# Designing a minibinder against an ArnR1-like winged helix protein

The target is an ArnR1-like winged helix-turn-helix domain-containing protein from Alphaproteobacteria, possibly just one domain of it: MEDRFSIADRYILTMRIIQPARVQDVLRAYAEMWDVKEDDRLKDVIYSLHEKMREDGLLVDVRKGTYLLTAKGMEIAARFIKEREIDNRRLFLMKRQRRLYQ

The starting minibinder has 87 residues: DKFKKLKKEFKELYEKLKSALDKSPGDNPEFDFMRFQAKKIKYLEGEADDDTLEIFIEFLKILLKQVEKELKKEKKKKKKKKKKKKR

The site includes the target's Arg16 to Pro20 stretch, strands bearing Val62, Arg63 and Leu68, and helices bearing Met74, Arg90 and Tyr101. The binder meets this mix of greasy and positively charged residues with its second and third helices.

All structures and binding effects here are computed, not measured. Each mutant is compared with the baseline, the best design so far.

1. What do Thr52→Ile and Phe59→Trp do together? In the binder's third helix, Thr52 touches target Val62, while Phe59 rests against target Gln19, Leu68 and Met74. Predicted binding is sharply reduced. Both keep those neighbors, with isoleucine also reaching target Leu68 and tryptophan hydrogen-bonding to the target's Leu69 backbone. The binder shifts, perhaps to accommodate the combined bulk.

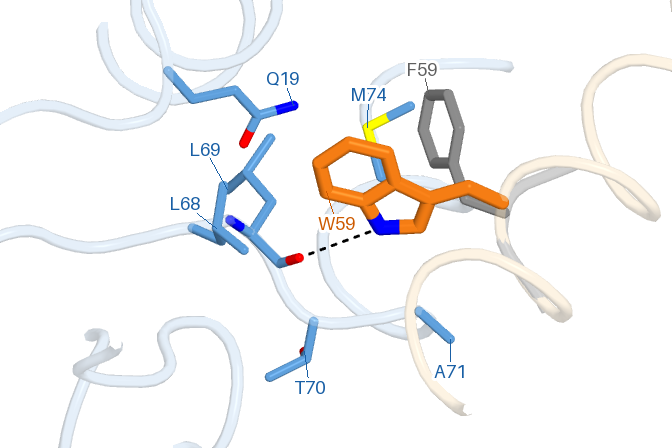
Phe59→Trp, old side chain gray and new orange, with target residues including Gln19, Leu68 and Met74 in blue. Here and below, any dashes link polar atoms that lie close in one sampled model; the discussion ignores those that don't recur across predictions.

2. How does Leu63→Tyr fare, at a third-helix position with no steady target contact? It greatly reduces predicted binding. Tyrosine reaches target Met74, but binder Gln66 loses its hydrogen bond to target Arg16, suggesting that the ring crowds this corner.

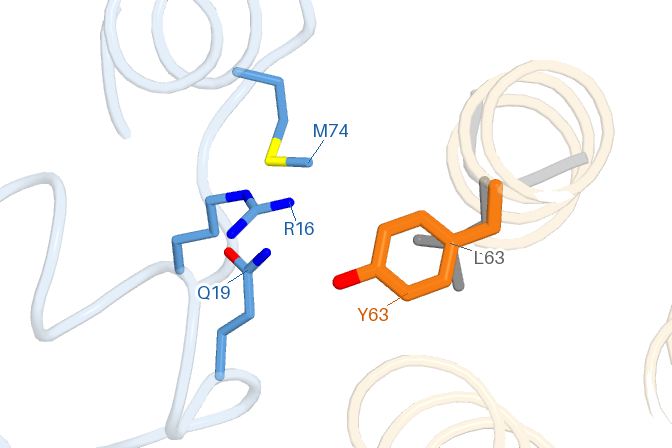
Leu63→Tyr beside target Arg16, Gln19 and Met74.

3. What about Phe59→Ile, replacing the ring that lies against target Gln19, Leu68 and Met74? Predicted binding is much reduced, and the binder cannot be placed reliably. Isoleucine branches close to the backbone, which may suit this helical position poorly.

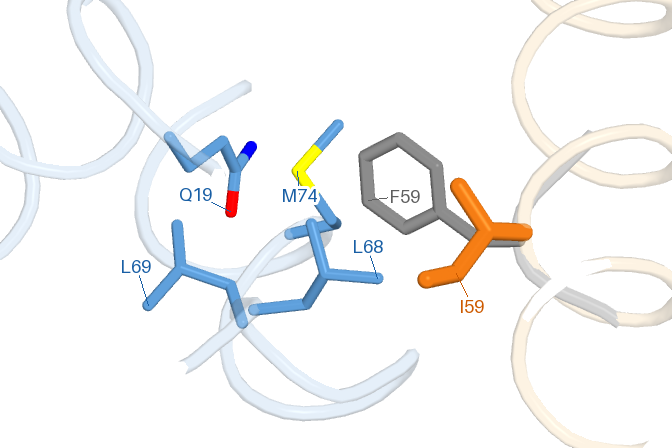
Phe59→Ile overlaid on the earlier pose, with target Gln19, Leu68 and Met74.

4. How does Phe59→Pro do among those same neighbors? The result is a large reduction in predicted binding, with no dependable arrangement of the complex. Proline lacks a backbone amide hydrogen and probably disturbs the helix.

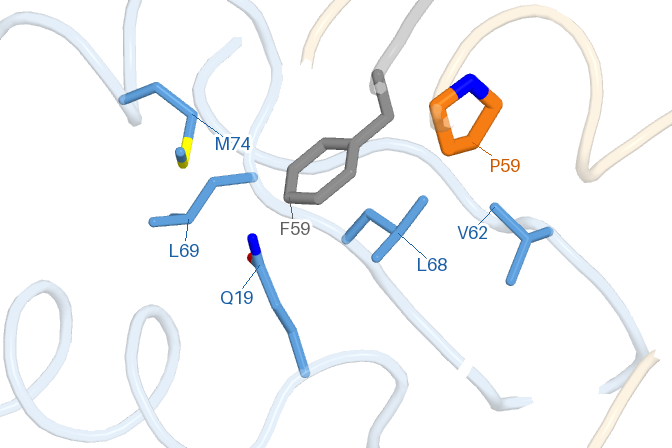
Phe59→Pro with target Gln19, Val62, Leu68 and Met74.

5. What happens with Glu30→Tyr? This second-helix glutamate forms salt bridges with target Arg16 and Arg90, touches Ile81 and sits near the like-charged Asp87. Predicted binding is strongly reduced. Tyrosine settles against target Ala78 and the binder moves, so the lost salt bridges likely serve as an anchor.

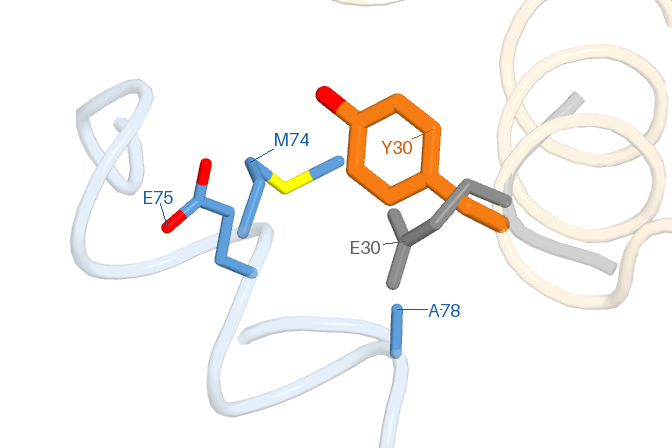
Glu30→Tyr with target Met74, Glu75 and Ala78.

6. Does Glu47→Asp matter, shortening a second-helix acid that pairs with target Arg63? Predicted binding is improved, and Asp47 joins the baseline. The salt bridge persists, while binder Phe36 loses contact with target Arg98. These contacts do not explain the gain.

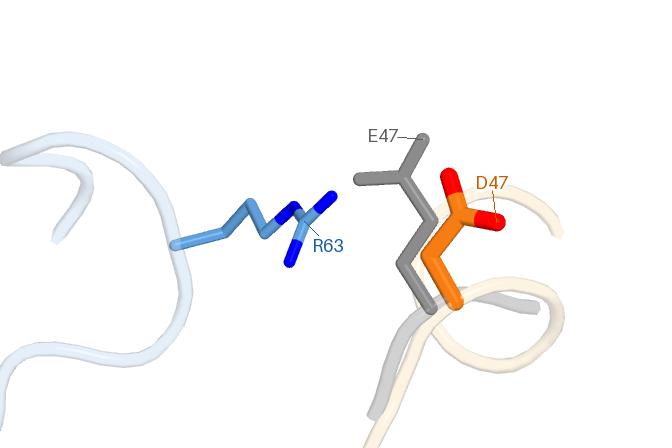
Glu47→Asp beside target Arg63.

7. What follows from pairing Phe56→Val with Phe59→Leu? Both third-helix rings touch target Leu68, the first also meeting Val62 and the second Gln19 and Met74. The pair greatly reduces predicted binding. Valine makes no lasting contact, leucine misses target Met74, and the binder repositions. Thinner hydrophobic packing is a plausible cause, though neither replacement is tested alone.

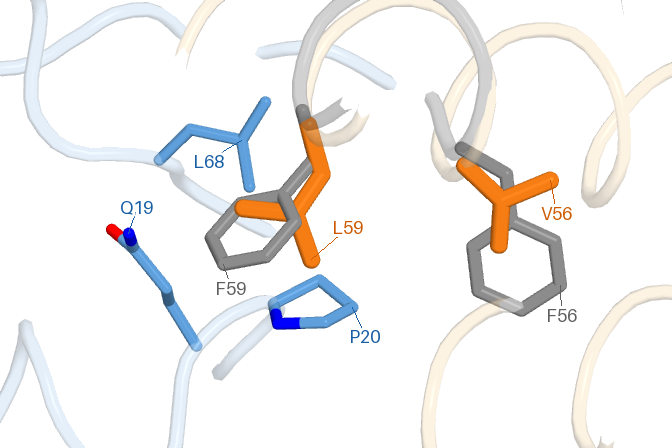
Phe56→Val and Phe59→Leu with target Gln19, Pro20 and Leu68.

8. And Gln37→Leu with Ile55→Met? Binder Gln37, in the second helix, hydrogen-bonds to the target backbone at Arg16 and Ile17; Ile55, in the third, touches target Val60. Predicted binding is severely reduced, and no trustworthy placement emerges. Leucine's side chain cannot make those hydrogen bonds, which may matter, but methionine could contribute too.

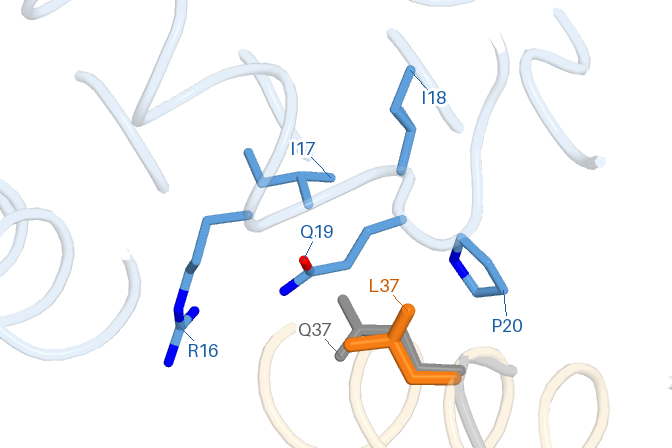
Gln37→Leu overlaid on the earlier pose, with target Arg16 through Pro20.

9. How do Ile62→Val and Gln66→Phe affect the third helix? Binder Ile62 touches target Ala71 and Met74, and binder Gln66 hydrogen-bonds to target Arg16. Together they reduce predicted binding. Valine keeps both neighbors, while phenylalanine lies against target Met74 and Ala78. That packing may not repay the lost hydrogen bond, although the two replacements' effects cannot be separated.

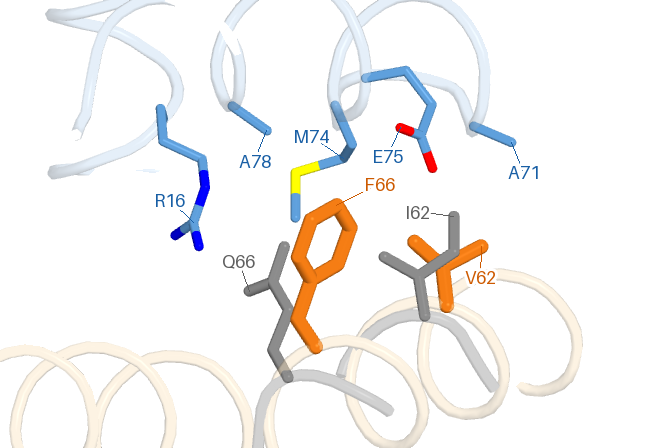
Ile62→Val and Gln66→Phe with target Arg16, Ala71, Met74 and Ala78.

10. What does Phe33→Asn do, where a second-helix ring leans on target Arg16 and Ile17? It improves predicted binding and is carried forward. Asparagine hydrogen-bonds to the target's Ile17 backbone and fits against Ile17, Arg90 and Met94. A small amide seems to satisfy a polar group that the ring cannot.

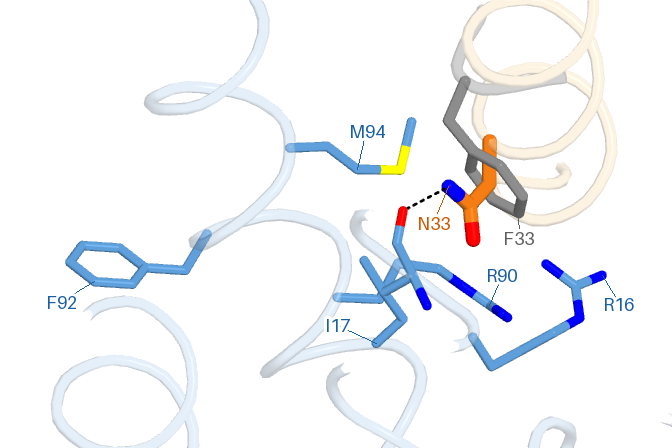
Phe33→Asn with target Arg16, Ile17, Arg90 and Met94.

11. What is the effect of Lys40→Pro? This second-helix lysine hydrogen-bonds to the target's Ile18 backbone and lies along Pro20 and Tyr101. Predicted binding is heavily reduced. Proline retains only target Pro20; lost reach and a strained helix probably both count.

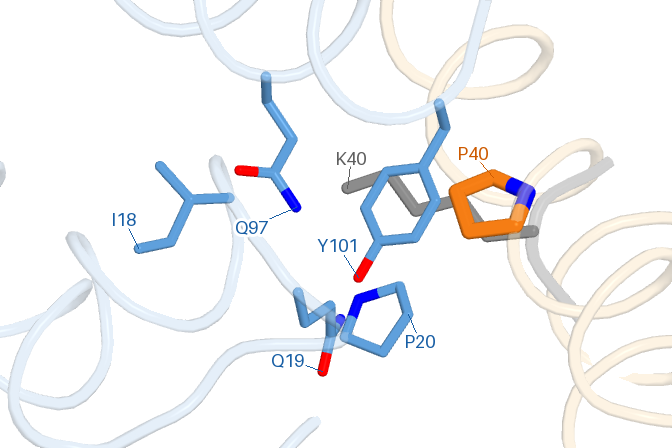
Lys40→Pro with target Ile18, Pro20 and Tyr101.

12. What about Phe36→Asp, at a second-helix ring that touches target Arg98? Predicted binding is essentially unchanged, and the baseline keeps Phe36. Aspartate forms a salt bridge with that arginine, while binder Asn33 loses contact with target Met94, apparently an even trade.

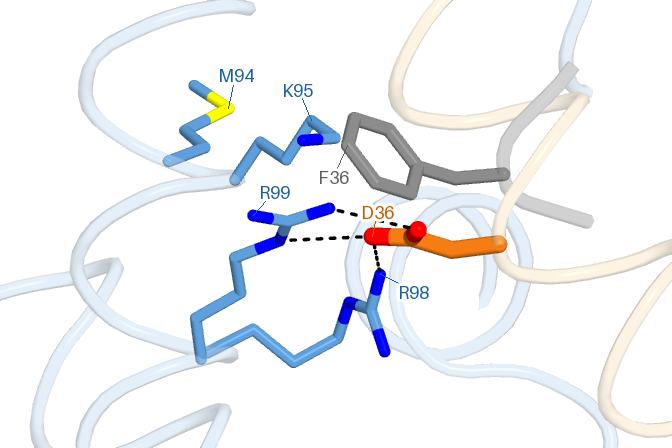
Phe36→Asp near target Met94 and Arg98.

13. How does Asn33→Asp compare, swapping an acid for the amide that bonds to the target's Ile17 backbone and touches Arg90 and Met94? This mutant shows reduced predicted binding. Aspartate merely touches target Ile17, and binder Glu30 loses its salt bridge to target Arg90. The position likely favors a hydrogen-bond donor, which aspartate's side chain lacks.

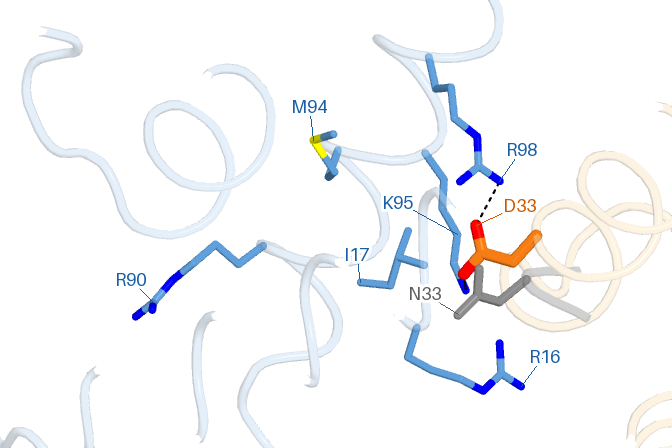
Asn33→Asp with target Ile17, Arg90 and Met94.

14. Does Met34→Ile make a difference, at a second-helix residue that only grazes target Arg16? Predicted binding is improved, so Ile34 enters the baseline. Isoleucine is just as peripheral, but binder Asn33 gains a hydrogen bond to target Arg16, while binder Asp47 loses its salt bridge. The benefit may be indirect, through how the helix sits.

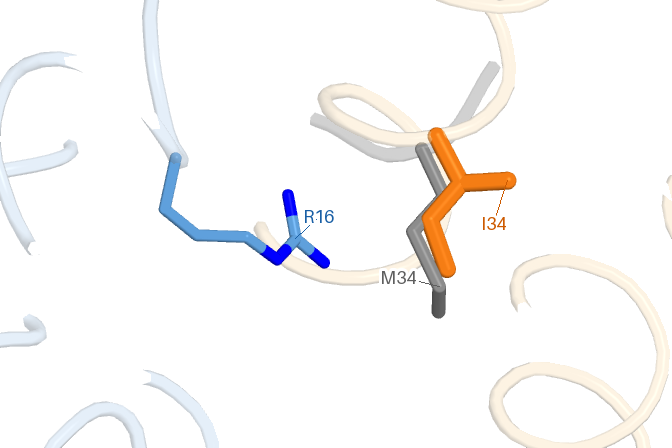
Met34→Ile beside target Arg16.

15. What comes of Phe59→Asn, putting an amide where the ring meets target Gln19, Leu68 and Met74? Predicted binding stays about the same, and the baseline stands. Asparagine still touches target Leu68 and hydrogen-bonds to Gln19 and the Leu69 backbone. These bonds, unavailable to isoleucine or proline, plausibly offset the lost packing.

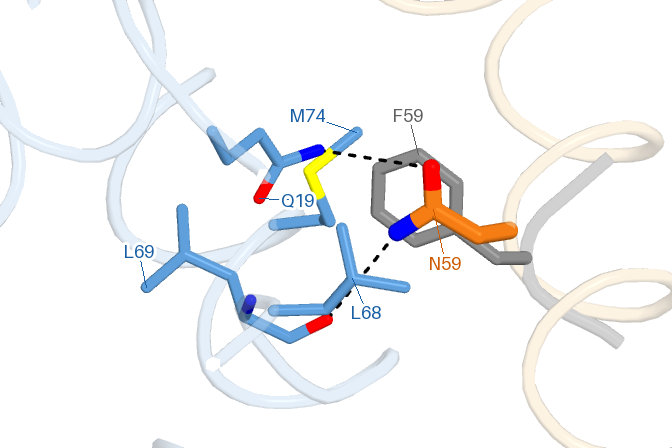
Phe59→Asn with target Gln19, Leu68, Leu69 and Met74.

16. What if Gln37→Asn accompanies Phe59→Asn? Binder Gln37 bonds to target Arg16 and Ile17 and touches Gln19, which binder Phe59 also meets, along with target Leu68 and Met74. The combination improves predicted binding, and both replacements are kept. Binder Asn37 hydrogen-bonds to target Arg16 and the backbone of Ile17 and Gln19, while binder Asn59 again bonds to target Gln19 and Leu69. Since Phe59→Asn alone is neutral, the gain probably comes from the shorter amide at 37, by itself or in partnership.

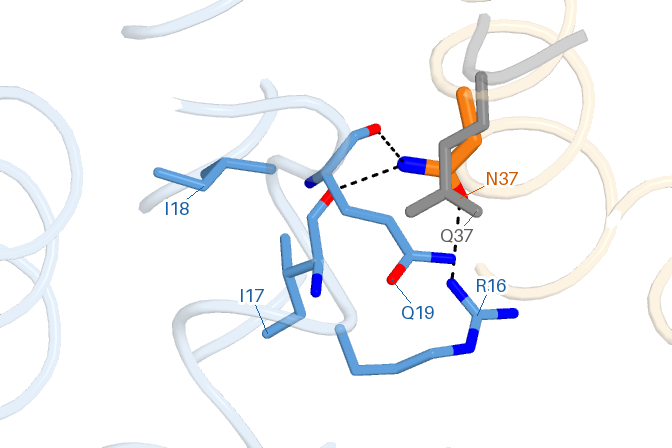
Gln37→Asn with target Arg16 through Gln19.

The best design carries Phe33→Asn, Met34→Ile, Gln37→Asn, Glu47→Asp and Phe59→Asn, with a confidently modelled interface and predicted binding greatly improved over the start: DKFKKLKKEFKELYEKLKSALDKSPGDNPEFDNIRFNAKKIKYLEGDADDDTLEIFIENLKILLKQVEKELKKEKKKKKKKKKKKKR

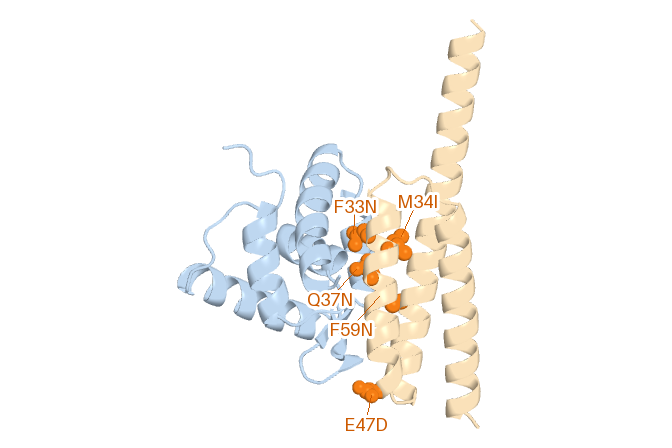
The final complex, target pale blue and binder pale orange, with side chains that differ from the start as orange spheres.

The predictions favor small, neutral amides at binder positions 33 and 37, bonding to the target backbone around Ile17 and Gln19. They also favor glutamate at 30 for target Arg16 and Arg90, lysine at 40 reaching the target backbone and, for less clear reasons, isoleucine at 34 and aspartate at 47. Position 59 accepts phenylalanine or a hydrogen-bonding asparagine, and 36 accepts phenylalanine or aspartate. Hydrophobic binder Ile55 and Phe56 over the target's strands, and polar Gln66, look worth keeping, though that evidence comes from paired replacements. The predictions argue against proline at 40 or 59, isoleucine at 59, tyrosine at 30 or 63, and aspartate at 33, despite the arginines nearby.